The target is the HTH-type transcriptional regulator SarZ from Bacilli.

Target sequence: MVKPITLNEQLCFAIYKAQKQYNHFYSQALAPFKLTYPQYITLLSLYEHGTMSVKQVGQTLELDSGTLTPLMKRLEKDGWISRKRSTEDERRVDVSLTQKALDARDQILNMLDLAWS

Starting minibinder: SKQAIKVLEAFIEVLEKLKPYIKSGKKEIIQKIIALLKDAMSEFLSPRKKKEKFEKLVEEIEELFEELKKENDADKAIELMEKIIEKLKKIKNN

All structures, and every verdict on whether a substitution helps or harms binding, are computed rather than measured.

The first variant, L18V/F44W, ranks far lower than the starting design, which remains the working design. Binder Leu18 originally contacts target Leu11, and binder Phe44 lies against target Phe25 and Trp116. The variant cannot be placed reliably, so valine's shorter reach and tryptophan's bulk are only possible causes.

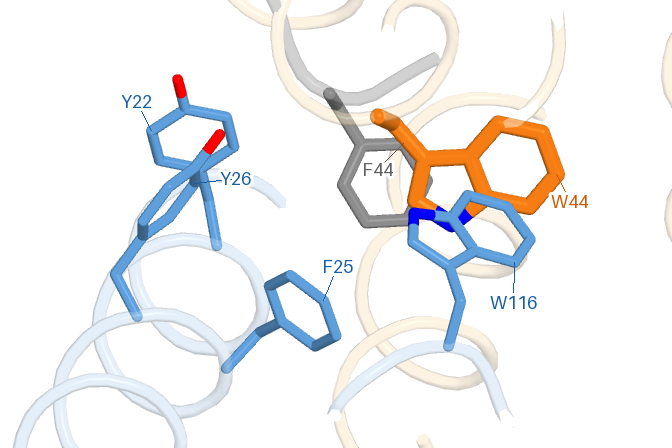
F44W overlaid on the earlier pose, old side chain gray and new orange, with target Tyr22, Phe25, Tyr26 and Trp116 in blue. These views use one predicted model apiece and draw its polar contacts as dashes; only those that persist from model to model count as bonds in the text.

A40Q/E43L, in binder helix 2, is predicted to stabilize the complex. Where alanine only grazes target Tyr22, binder Gln40 rests against that ring and hydrogen-bonds to target Gln19. Binder Leu43 gives up glutamate's hydrogen bonds to target Tyr22 and Tyr37 but packs against target Tyr26 and Tyr37. Better filling and the removal of a charge from an aromatic patch may both help. This becomes the working design.

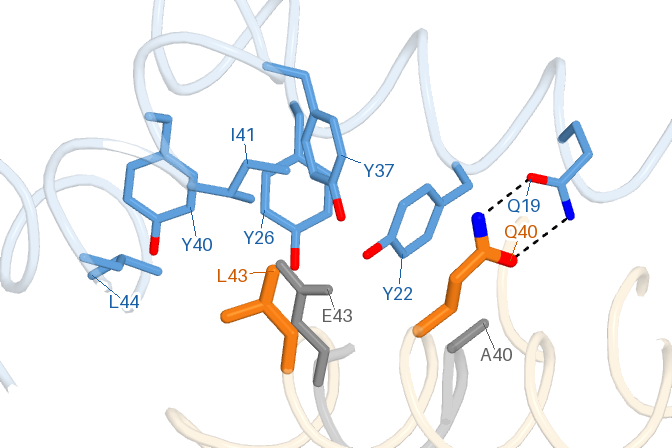
A40Q and E43L with target residues including Gln19, Tyr22, Tyr26 and Tyr37.

With L8Q/K17S, in binder helix 1, predicted affinity is much lower. Binder Leu8 normally touches target Trp116, while binder Lys17 hydrogen-bonds to target Gln10 and lies along target Leu11. No dependable pose emerges, perhaps because glutamine is too polar for the first role or serine too short for the second.

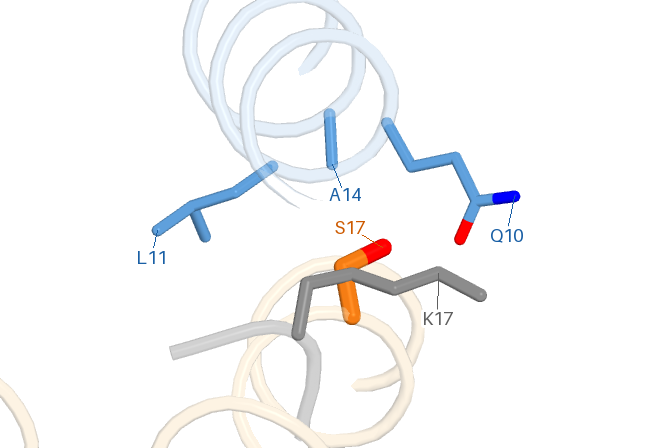
K17S beside target Gln10, Leu11 and Ala14.

L8V/F44V makes the modelled interface deteriorate sharply. Binder Val8 still reaches target Trp116. Binder Val44 touches target Tyr22 and Phe25, but lacks the phenylalanine's packing against target Tyr26 and Trp116. Binder Ser1 also loses hydrogen bonds, and binder Leu43 leaves target Tyr26. Valine probably underfills the aromatic site, although L8V may contribute.

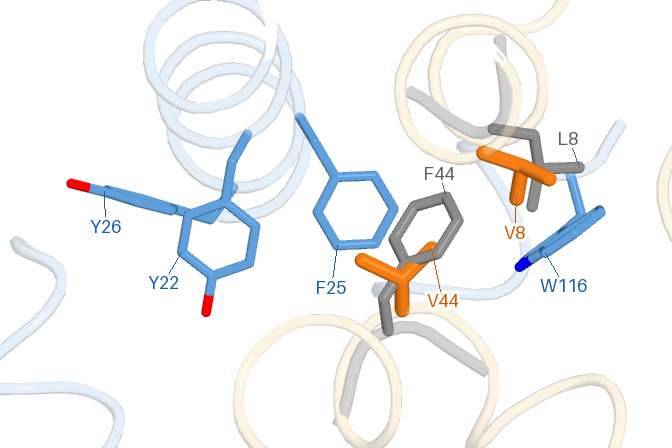
F44V and L8V with target Tyr22, Phe25, Tyr26 and Trp116.

Q40A/R48K ranks lower than the working design. Binder Lys48 keeps the arginine's charge and its contact with target Trp116. Binder Ala40 still meets target Tyr22 but cannot hydrogen-bond to target Gln19, which seems the likelier cost.

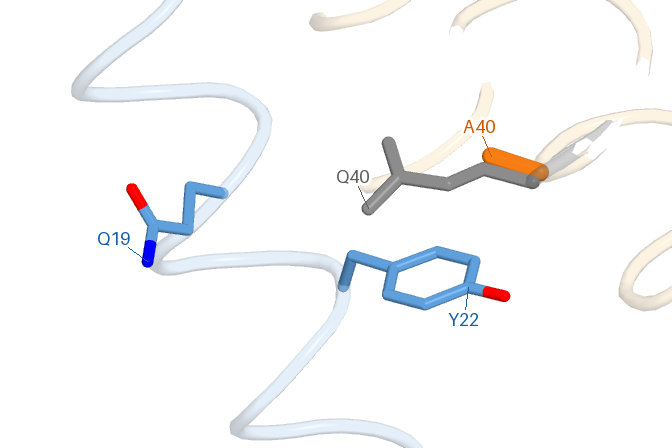
Q40A next to target Gln19 and Tyr22.

A10V/L43F is predicted to destabilize the complex greatly. Both larger side chains add contacts: binder Val10 reaches target Lys17, and binder Phe43 reaches target Tyr40 and Leu44. Meanwhile, binder Gln3 shifts from target His24 to Gln28, and binder Ile33 leaves target Ile15. The added bulk may disturb how the helices sit.

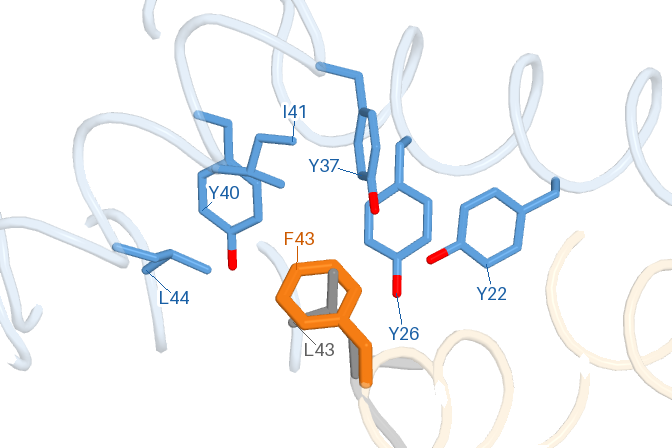
L43F among target residues including Tyr26, Tyr37, Tyr40 and Leu44.

Q3P/F11Q leaves predicted affinity essentially unchanged. Binder Pro3 retains packing against target His24 and Phe25 but loses the hydrogen bonds to target Gln21. Binder Gln11 trades packing against target Ala18 and Tyr22 for a hydrogen bond to that tyrosine. Gains and losses may cancel, and neither substitution is kept.

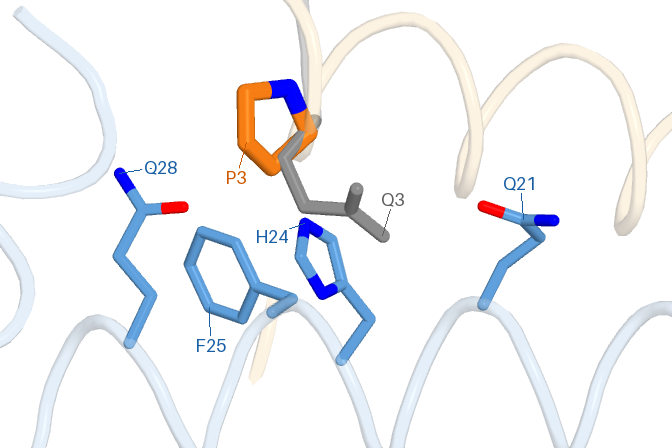
Q3P with target Gln21, His24, Phe25 and Gln28.

With P47I/R48P, at the end of binder helix 2, the modelled interface improves. Binder Ile47 keeps proline's contacts with target Leu112 and Trp116 and adds target Phe25, while binder Pro48 touches Trp116 as arginine did. That tryptophan loses its contact with binder Leu45 and its hydrogen bond to the backbone of binder Phe44, but its backbone gains one from binder Ser1. Fuller hydrophobic packing is a plausible reason, though the two substitutions cannot be separated. Both enter the working design.

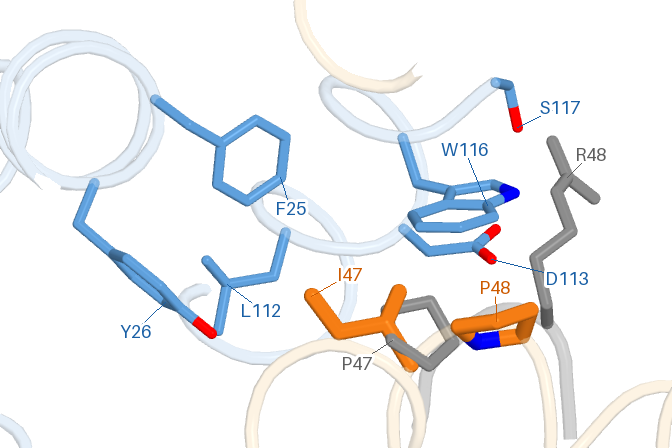
P47I and R48P with target residues including Phe25, Leu112 and Trp116.

Predicted affinity is far lower for Q40I/P48I, which yields no trustworthy pose. Isoleucine cannot reproduce the hydrogen bond from binder Gln40 to target Gln19, and its branched side chain may fit poorly where binder Pro48 meets target Trp116.

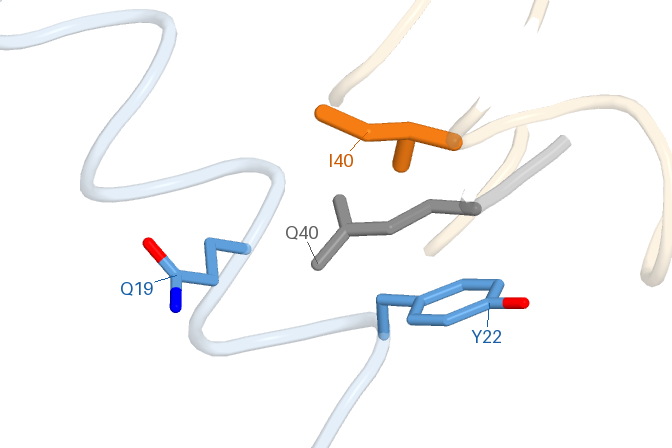
Q40I beside target Gln19 and Tyr22.

V7T/L18V, in binder helix 1, is predicted to destabilize the complex. Binder Thr7 replaces packing against target Gln21 with a hydrogen bond. The shorter binder Val18 scarcely reaches target Leu11, which also loses binder Ile33. The new polar contact apparently does not repay the lost packing.

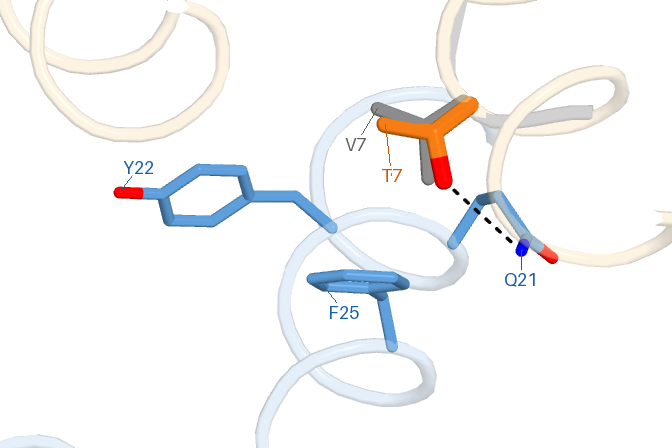
V7T with target Gln21, Tyr22 and Phe25.

L8I/F44K ranks far lower, and its placement on the target is uncertain. Binder Leu8 now only brushes target Trp116, so suspicion falls mainly on replacing binder Phe44, which would put a charge against target Phe25 and Trp116.

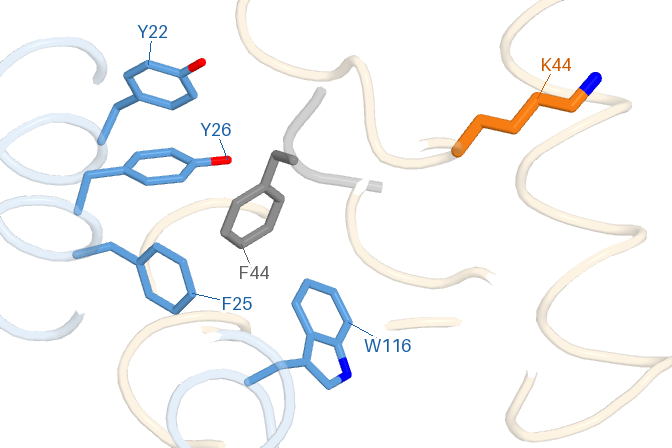
F44K overlaid on the earlier pose, with target Tyr22, Phe25, Tyr26 and Trp116.

With L36M/P48H, the modelled interface deteriorates. Binder Met36 remains peripheral, skimming target Ile15 and Gln19, and binder His48 keeps the contact with target Trp116. The cost may be indirect: binder Leu43 loses target Tyr26, and binder Lys51 loses its hydrogen bond to target Ser117.

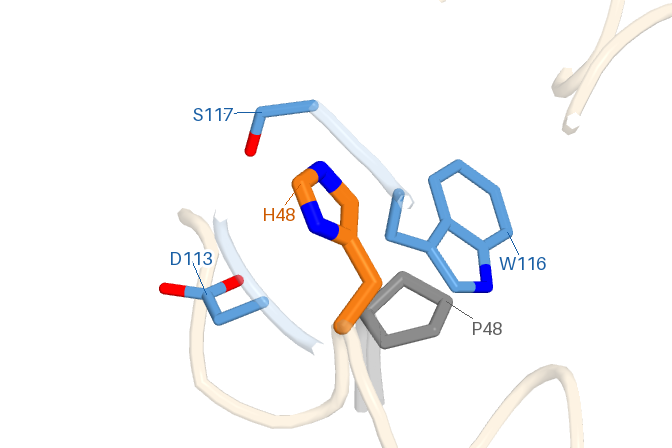
P48H near target Asp113, Trp116 and Ser117.

S1H/P48I is predicted to destabilize the complex severely, leaving no reliable pose. Binder Ser1 normally hydrogen-bonds to the target backbone from Ala115 to Ser117, partly through a small hydroxyl group that histidine is unlikely to mimic. Replacing binder Pro48 against target Trp116 could matter as much.

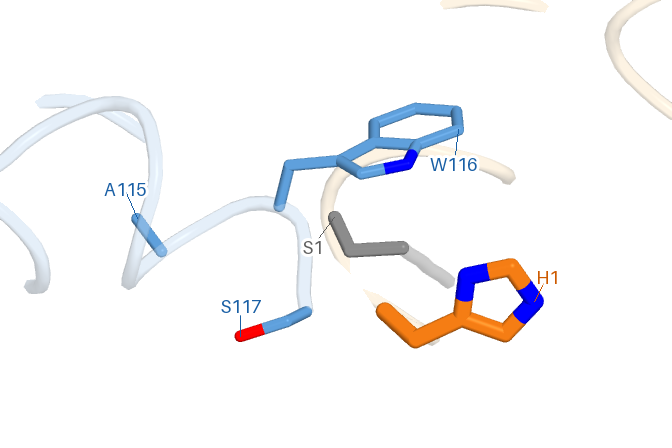
S1H with target Ala115, Trp116 and Ser117.

For F11E/Y21F, predicted affinity is much lower. Binder Phe21 still packs against target Asn8 and Leu11 but lacks the hydroxyl that bonded to Asn8. Binder Glu11 keeps contact with target Tyr22 and adds a hydrogen bond to it. Since neutral glutamine was tolerated there alongside Q3P, partial burial of a charge may be to blame, as may the missing hydroxyl.

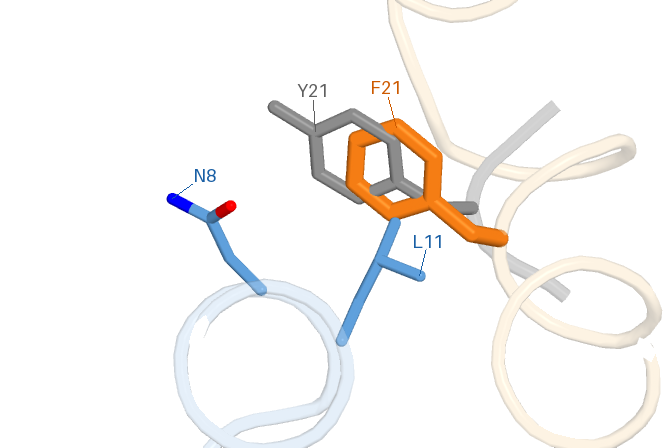
Y21F beside target Asn8 and Leu11.

Q40A/P48K ranks far below the working design. Binder Lys48 stays on target Trp116 and gains a salt bridge to target Asp113 and a hydrogen bond to target Ser117. However, binder Lys51 loses its own bond to that serine, binder Ala40 cannot bond to target Gln19, and binder Leu43 parts from target Tyr26. The new polar contacts seem insufficient compensation.

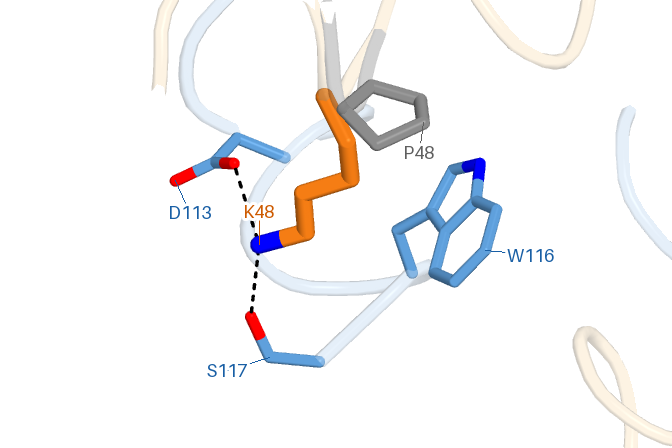
P48K with target Asp113, Trp116 and Ser117.

The modelled interface deteriorates greatly with L43F/P48L, and no credible pose remains to explain why. Phenylalanine may crowd the site of binder Leu43 at target Tyr26 and Tyr37, while leucine removes the backbone constraint of binder Pro48 beside target Trp116.

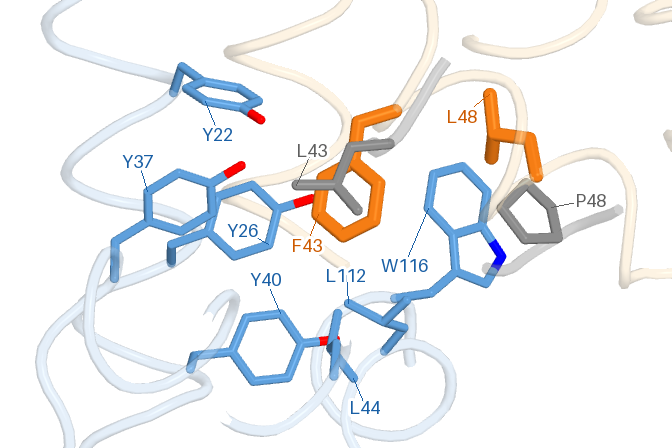
L43F and P48L with target residues including Tyr26, Tyr37, Leu112 and Trp116.

A4L/V14P gives far lower predicted affinity and no well-defined pose. Binder Ala4 sits against target Trp116, where leucine may not fit. Binder Val14 contacts target Ala14 and Ile15 from the middle of helix 1, where proline would likely disrupt backbone hydrogen bonding more than it does at position 3, in the first turn.

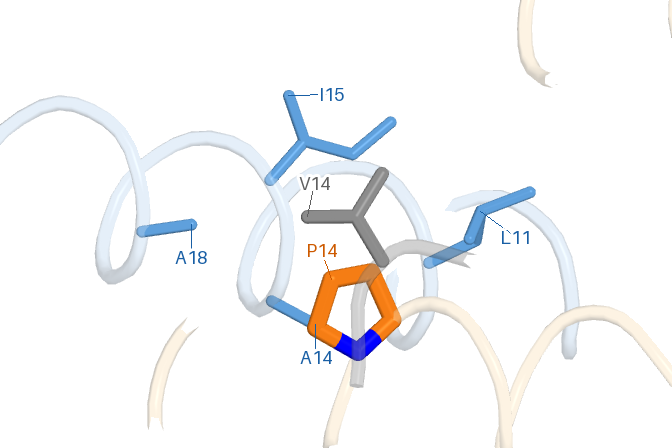
V14P with target Leu11, Ala14, Ile15 and Ala18.

The best design overall carries A40Q/E43L/P47I/R48P. It ranks far higher than the start, and its interface is predicted with confidence.

Final sequence: SKQAIKVLEAFIEVLEKLKPYIKSGKKEIIQKIIALLKDQMSLFLSIPKKKEKFEKLVEEIEELFEELKKENDADKAIELMEKIIEKLKKIKNN

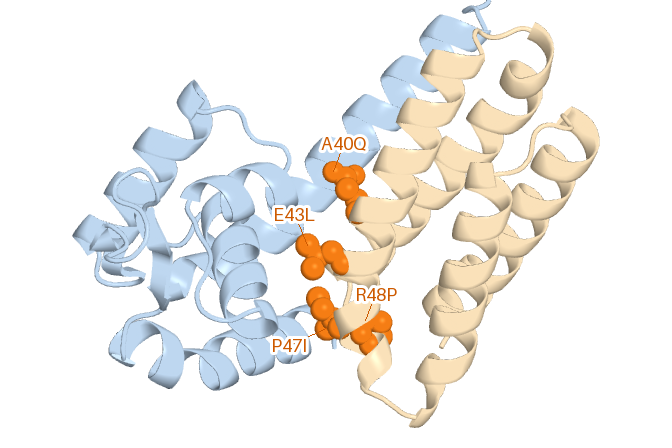
The final complex, target pale blue and binder pale orange, with side chains that differ from the start as orange spheres.

The predictions favor a binder whose helix 2 covers the target's aromatic surface with well-fitted nonpolar side chains: Leu43 against target Tyr26 and Tyr37, Phe44 and Ile47 against target Phe25 and Trp116, and Pro48 beside that tryptophan. Along helix 1, they favor keeping binder Val14 and Leu18 over target Leu11, Ala14 and Ile15. Hydrogen bonds complete the preferred interface, from binder Gln40 to target Gln19, binder Ser1 to the target's C-terminal backbone, and binder Lys17 and Tyr21 to target Gln10 and Asn8, respectively.

Because substitutions always came in pairs, each positional preference is an inference. With that caution, the predictions argue against shrinking, enlarging or charging binder Phe44, enlarging Leu43, shortening Leu18, replacing Gln40 or Pro48, and putting proline in mid-helix. They also give little reason to pursue a new salt bridge or hydrogen bond at the expense of existing packing.